# Binding the helical face of ClpS

A methionine on a helix of ClpS, the ATP-dependent Clp protease adapter protein of Syntrophus aciditrophicus, offers a binder a flexible, nonpolar side chain right beside a negatively charged aspartate. We compare variants of an 81-residue minibinder at this site. All structures and effects on binding come from computational prediction, not measurement.

Target sequence: MQNETDVIKNFDQELNIEWEDKVMEPRMYRVILHNDHYTTMDFVVQILMTIFHKPAAQATRIMLDVHRKGQGVCGVYTYDIASTKIAQVHFMARQNEYPLRCSMDEV

Starting binder: SENLRKVKIVIKVMKQVLEKADYFGLTDDEQEMLQGFLEYVEENKEETSYDETKRVLFLFLGQFPNFKGHMDELEQMFKEN

Structure prediction before any mutation:
């Protein structure tokens, strides 16, 4: 089944380019937080609750994954949303002088 | 140190909550979550801030449906230790 919202959005935004006949499901990206030795547990939990909208219990479980497994998955999003969330994480982390790193990879 | 002494109080309170899990209406998933956090704090107690640990504990316990009505009791448990 085609995703009509994606087709309409592309058409409306790119009026001056060649139209492609193909319609695709949007690619999805896993957003990942990485462990470091300086960012506190409280800050990671707050990032997960505020930027990724996780309930506190889930945010705490993801934080434990980051500490114990070296990384934790924050969620799965389209590219534009994932990029925005990564930028928000880095902005907040640097404002608080934390080196917290956030990345994405394709699902 | 004073921080470590206080973190040990948080550990005791978590253990007391787990001992009374039926009373507090904790689900199996909620008990597993609390147990995981307890183990993390026990493993890192010399490097973990009391204020941050207590704050995180209160945040997720306050979201457990049957525990959120016991938040005053949680504060009292800290006063008693």
């Amino acid at each position: 089944m085609q995703n009509e919202t994606d087709v309409i959005k592309n058409f409306d935004q790119e009026l001056n380019i060649e139209w492609e006949d193909k319609v695709m499901e949007p690619r999805m990206y896993r957003v990942i937080l990485h462990n470091d030795h300086y960012t506190t547990m409280d800050f990671v939990v707050q990032i997960l609750m505020t930027i990724f909208h996780k309930p506190a219990a889930q945010a705490t479980r993801i934080m434990l994954d980051v500490h114990r497994k070296g990384q934790g998955v924050c969620g799965v999003y389209t590219y534009d949303i994932a990029s925005t969330k990564i930028a928000q994480v880095h902005f907040m982390a640097r404002q608080n002088e934390y080196p917290l790193r956030c990345s994405m990879d394709e699902v | 140190s004073e921080n470590l002494r206080k973190v040990k109080i948080v550990i005791k309170v978590m253990k007391q909550v787990l001992e009374k899990a039926d009373y507090f209406g904790l689900t199996d998933d909620e008990q597993e979550m609390l147990q995981g956090f307890l183990e993390y704090v026990e493993e890192n107690k010399e490097e973990t801030s009391y204020d941050e640990t207590k704050r995180v504990l209160f945040l997720f316990l306050g979201q457990f449906p049957n525990f959120k009505g016991h938040m005053d009791e949680l504060e009292q448990m800290f006063k008693e230790n």

At the start, binder Phe37 and Tyr40 on helix 2, Thr48 in a loop and Val56 on helix 3 surround target Met41. Each variant mutates the reference, meaning the best binder so far, and is compared with it.

## Helix 3 and target Asp42

Val56 to Tyr with Leu59 to Met, both on helix 3, is evaluated for binding, and the predicted call is strongly unfavorable. Val56 rests against target Met41 and Asp42, while Leu59 only grazes the target. The variant cannot be placed with confidence. A tyrosine ring may be too large for the valine's space, though either mutation could contribute.

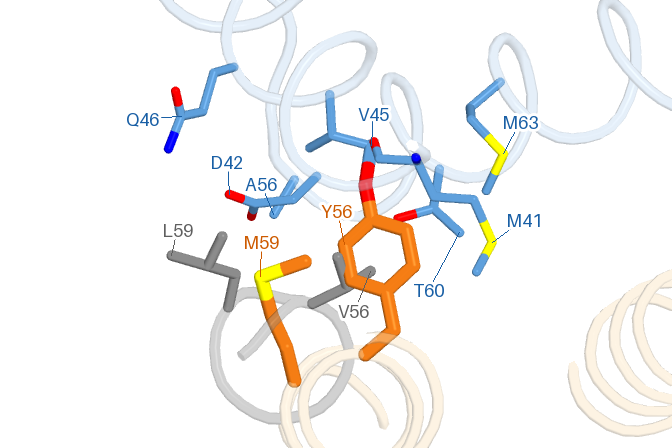
Val56 to Tyr and Leu59 to Met near target Met41, Asp42 and Gln46, with old side chains gray, new ones orange and target residues blue. Each close-up shows one of several predicted models, with close polar atoms joined by dashes; the text follows the consensus of the predictions, so the two can differ.

For predicted binding, Glu52 to Ser with Arg55 to Lys is harmful. In the reference, both helix 3 residues meet target Asp42: Glu52 brings a like charge close, and Arg55 forms a salt bridge. No reliable complex emerges for the variant. Lysine keeps the positive charge, but may not reproduce arginine's reach and hydrogen-bonding geometry.

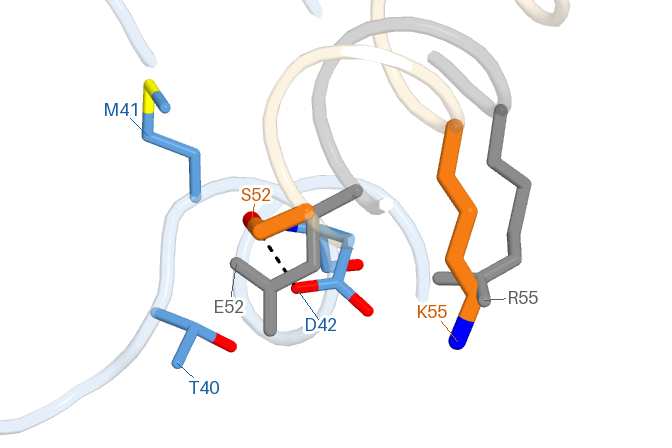
Glu52 to Ser and Arg55 to Lys, with target Thr40, Met41 and Asp42.

The variant combining Glu52 to His and Gln63 to Phe shows far poorer predicted binding. Gln63, further along helix 3, touches target Pro55 and hydrogen-bonds to the backbone of target Ala56. A phenylalanine side chain cannot make that bond, but the new binding mode is too uncertain to establish a cause.

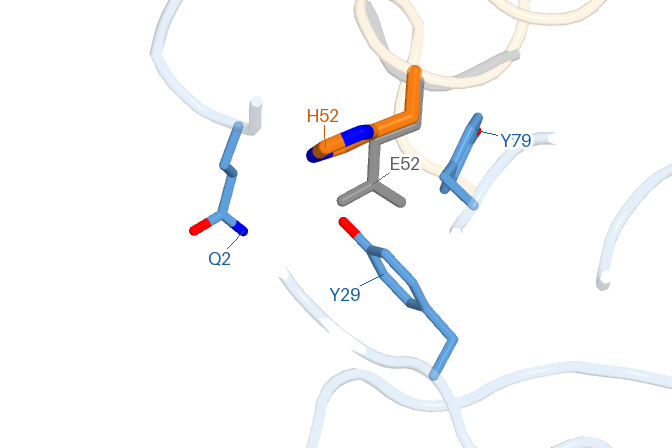
Glu52 to His, with the old binder overlaid on the new pose near target Gln2, Tyr29 and Tyr79.

## Helices 2 and 3 across the nonpolar surface

According to the prediction, the variant with Tyr40 to His and Arg55 to Ile binds far worse than the reference. Tyr40 spans target Met41, Leu64 and His67. Histidine offers a smaller ring, and isoleucine cannot form a salt bridge with target Asp42. Both losses may matter, although there is no dependable pose to inspect.

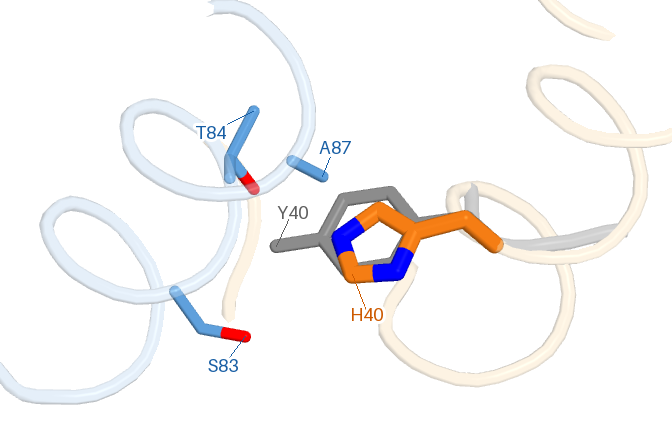
Tyr40 to His, with the old binder overlaid on the new pose near target Ser83, Thr84 and Ala87.

Introducing Met33 to Tyr and Gln63 to Arg is expected to lower binding sharply. Met33, on helix 2, lies against target Thr60 and Arg61. A rigid ring may crowd that spot, and the longer arginine may miss glutamine's bond to target Ala56. The variant's placement is uncertain, so these remain inferences.

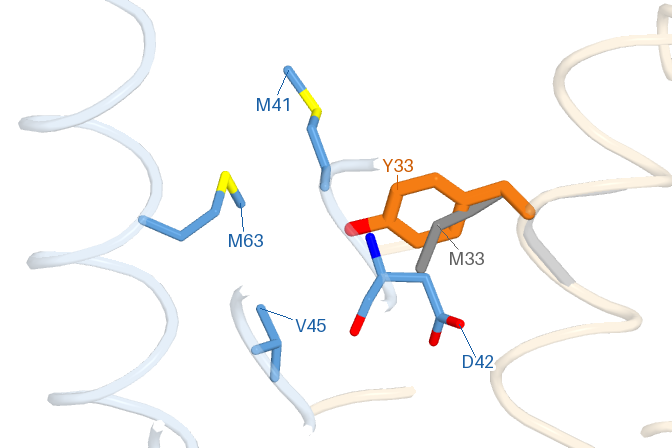
Met33 to Tyr, with the old binder overlaid on the new pose near target Met41, Asp42, Val45 and Met63.

If Val56 to Gly and Phe64 to His are made, modelled binding is likely to be much poorer. Glycine removes the side chain that meets target Met41 and Asp42, and it tends to destabilize helices. Phe64, in a loop, only brushes target Ala57. With no trustworthy new contacts, position 56 is the likelier cause, but it is not isolated.

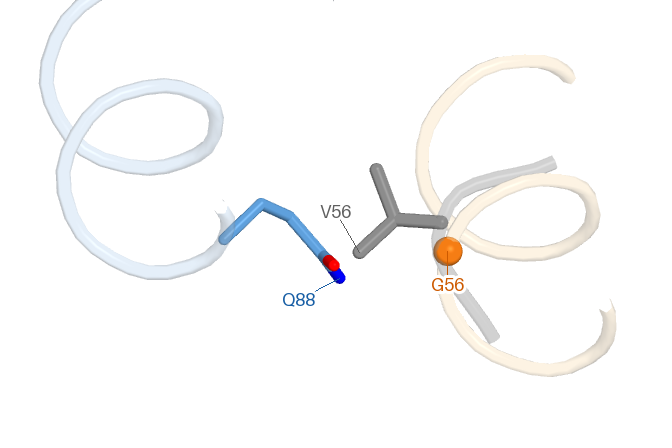
Val56 to Gly, with the old binder overlaid on the new pose near target Gln88.

## Around target Ala57, Thr60 and Arg61

Met33 to Val is evaluated alone, and the predicted call is strongly favorable. Where methionine meets target Thr60 and Arg61, valine sits against Ala57 and Thr60. Elsewhere, binder Glu52 no longer holds its charge close to target Asp42. A compact nonpolar side chain plausibly lets the helices settle more comfortably on this surface. This variant becomes the reference.

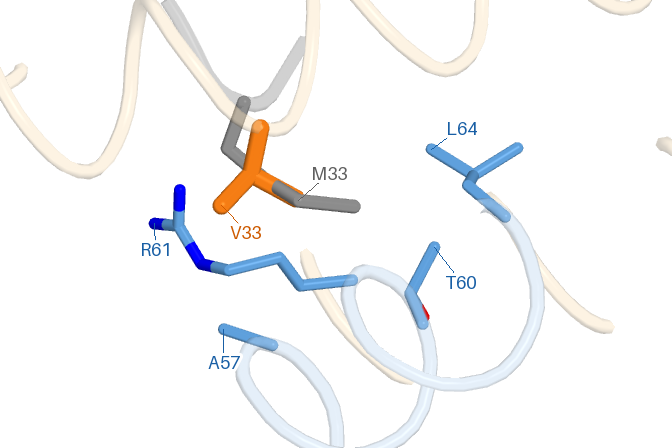
Met33 to Val, with target Ala57, Thr60, Arg61 and Leu64.

For computed binding, Phe60 to Leu with Gln63 to Ser, both on helix 3, is beneficial. Leu60 keeps the contacts with target Ala57 and Thr60 but gives up Ala56. Ser63 loses glutamine's hydrogen bond and hardly reaches the target, while binder Asp29 gains a backbone hydrogen bond with target Arg61. Smaller side chains on one helix may allow the other to seat better. Both mutations are carried forward.

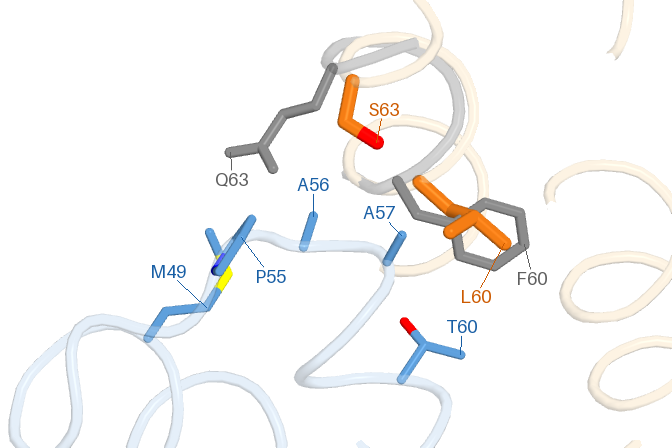
Phe60 to Leu and Gln63 to Ser, with target Pro55, Ala56, Ala57 and Thr60.

The variant with Asp29 to Ala on helix 2 and Thr53 to Met on helix 3 shows far poorer predicted binding. Met53 packs against target Met41, which threonine scarcely reaches, but Ala29 loses the hydrogen bond with target Arg61. Binder Phe37 also leaves target Met41 and Thr60, and binder Gly36 loses its backbone bond with target Arg68. New packing, including some by binder Tyr40 and Leu59, apparently cannot compensate. The reference stands.

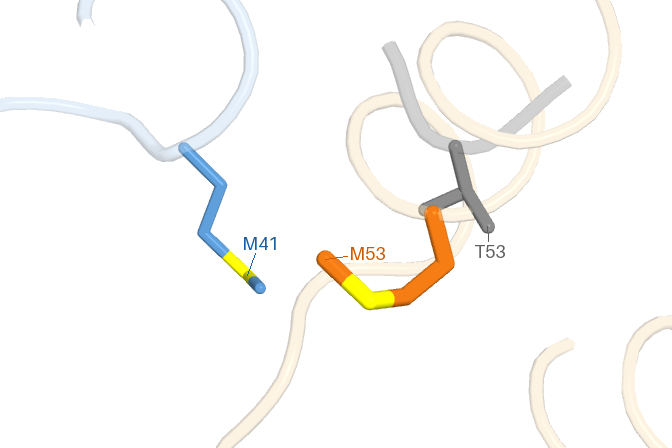
Thr53 to Met, with target Met41.

## From target Arg68 across to Met49

According to the prediction, the variant with Val33 to Ile and Gly36 to Glu, both on helix 2, binds about as well as the reference. Ile33 touches target Thr60 and Arg61, as Val33 now does, and Glu36 keeps the backbone bond with target Arg68. Binder Asp29 gains a salt bridge to target Arg61, and binder Tyr40 a hydrogen bond to target His67. However, binder Glu39 loses its salt bridge to target Arg68, and binder Phe37 trades target Met41 and Thr60 for Leu64. Gains and losses seem to cancel, and neither mutation is kept.

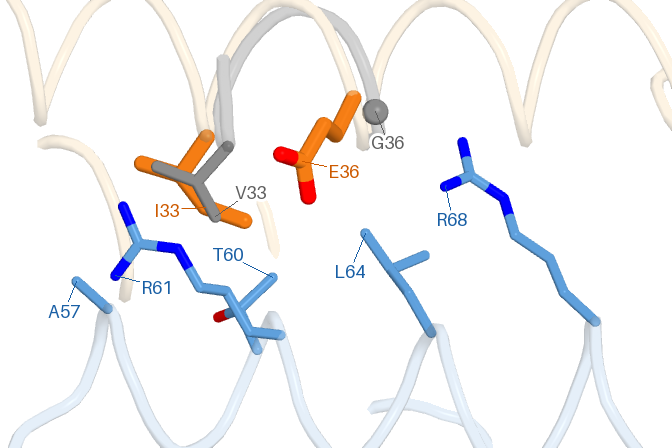
Val33 to Ile and Gly36 to Glu, with target Thr60, Arg61, Leu64 and Arg68.

Introducing Glu30 to Asp and Val56 to Tyr is predicted to lower binding greatly. Glu30, on helix 2, only skims target Arg61, whereas Val56 sits against target Met41 and Asp42. Neither variant containing Tyr56 yields a credible complex, which strengthens the inference that the ring does not fit.

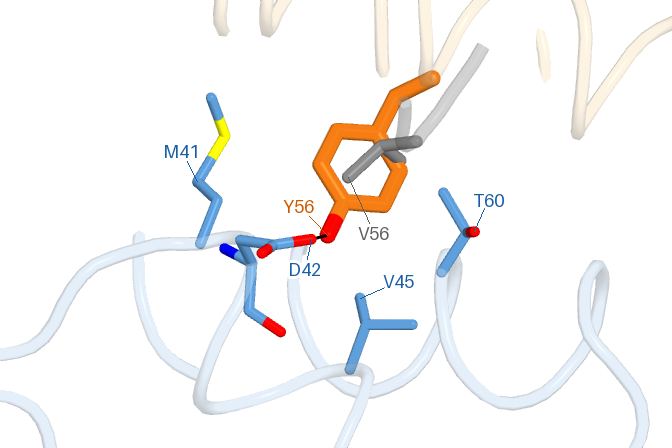
Val56 to Tyr, with target Met41, Asp42, Val45 and Thr60.

If Gly36 to Asp and Leu59 to Thr are made, binding is expected to be better. Asp36 retains the backbone bond with target Arg68, adds a salt bridge to it in place of binder Glu39, and lies against target Leu64. Thr59 meets target Met49, where leucine had little contact with the target at all. Binder Asp29 also gains a salt bridge to target Arg61, and binder Tyr40 a hydrogen bond to target His67. Charge pairing and packing may both contribute, and both mutations enter the reference.

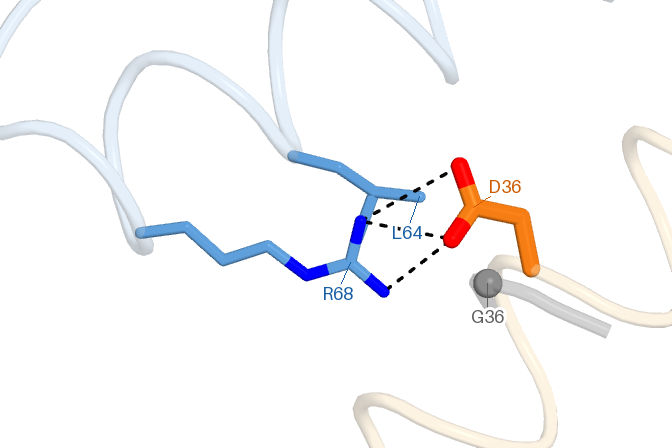
Gly36 to Asp, with target Leu64 and Arg68.

## The charged edges of the site

Glu52 to Ser is evaluated alone, and the predicted call is slightly favorable. In the reference, Glu52 hydrogen-bonds to the backbone of target Met41 but again lies near the like charge of Asp42. Serine bonds to the backbone of both residues and to the Asp42 side chain, probably relieving repulsion as well. It is kept. This points to Lys55 as the liability in the earlier pair, although the surrounding binder has since changed.

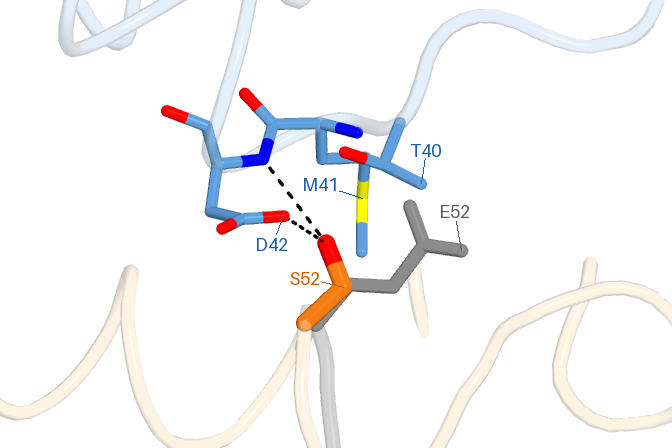
Glu52 to Ser, with target Thr40, Met41 and Asp42.

For predicted binding, Asp36 to Glu is essentially inconsequential. The backbone bond with target Arg68 remains, but the longer side chain moves its salt bridge to target Arg61 and leaves Leu64. Binder Asp29 loses its backbone bond with that same Arg61. One charge pairing appears to substitute for another, and Asp36 stays.

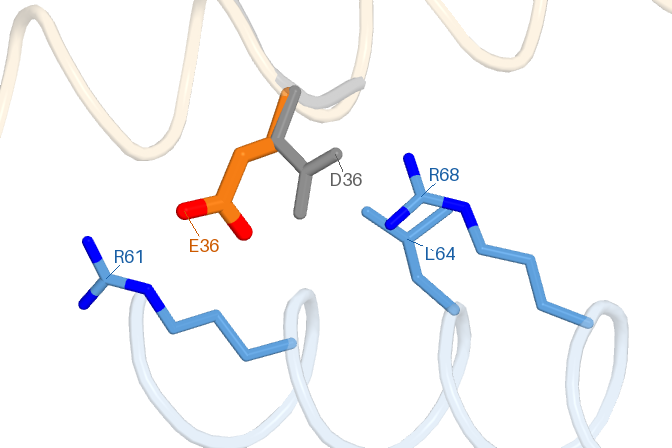
Asp36 to Glu, with target Arg61, Leu64 and Arg68.

## The whole interface

The best design carries Met33 to Val, Gly36 to Asp, Glu52 to Ser, Leu59 to Thr, Phe60 to Leu and Gln63 to Ser. Its interface is modelled with confidence, and its predicted binding is far better than that of the starting binder.

Final binder: SENLRKVKIVIKVMKQVLEKADYFGLTDDEQEVLQDFLEYVEENKEETSYDSTKRVLFTLLGSFPNFKGHMDELEQMFKEN

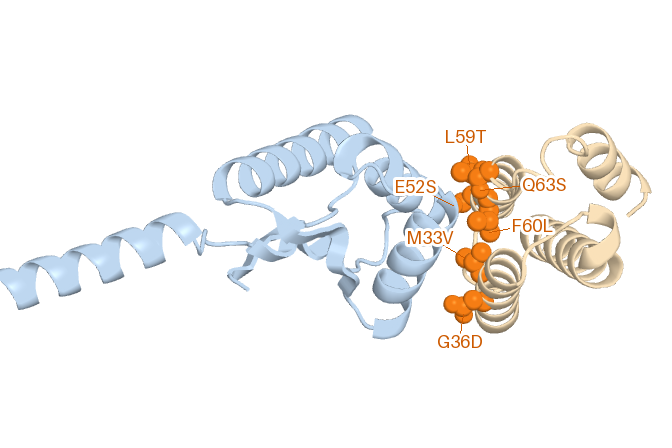
The final complex, with the target pale blue, the binder pale orange and side chains that differ from the start as orange spheres.

The predictions favor a nonpolar center, with binder Phe37, Tyr40 and Val56 joining Thr48 around target Met41. Beside it they prefer modest side chains: valine at 33 against target Ala57 and Thr60 and, on evidence from paired mutations only, leucine at 60, serine at 63 and threonine at 59.

At the edges, they favor complementary polar groups. Binder Arg55 and a small, neutral Ser52 suit target Asp42, while acidic residues at binder positions 29 and 36 suit target Arg61 and Arg68. A like charge next to target Asp42 is mildly disfavored. The choices to avoid, each inferred from paired mutations, are tyrosine at 33 or 56, glycine at 56, bulky residues at 63, and giving up binder Asp29, Tyr40 or Arg55.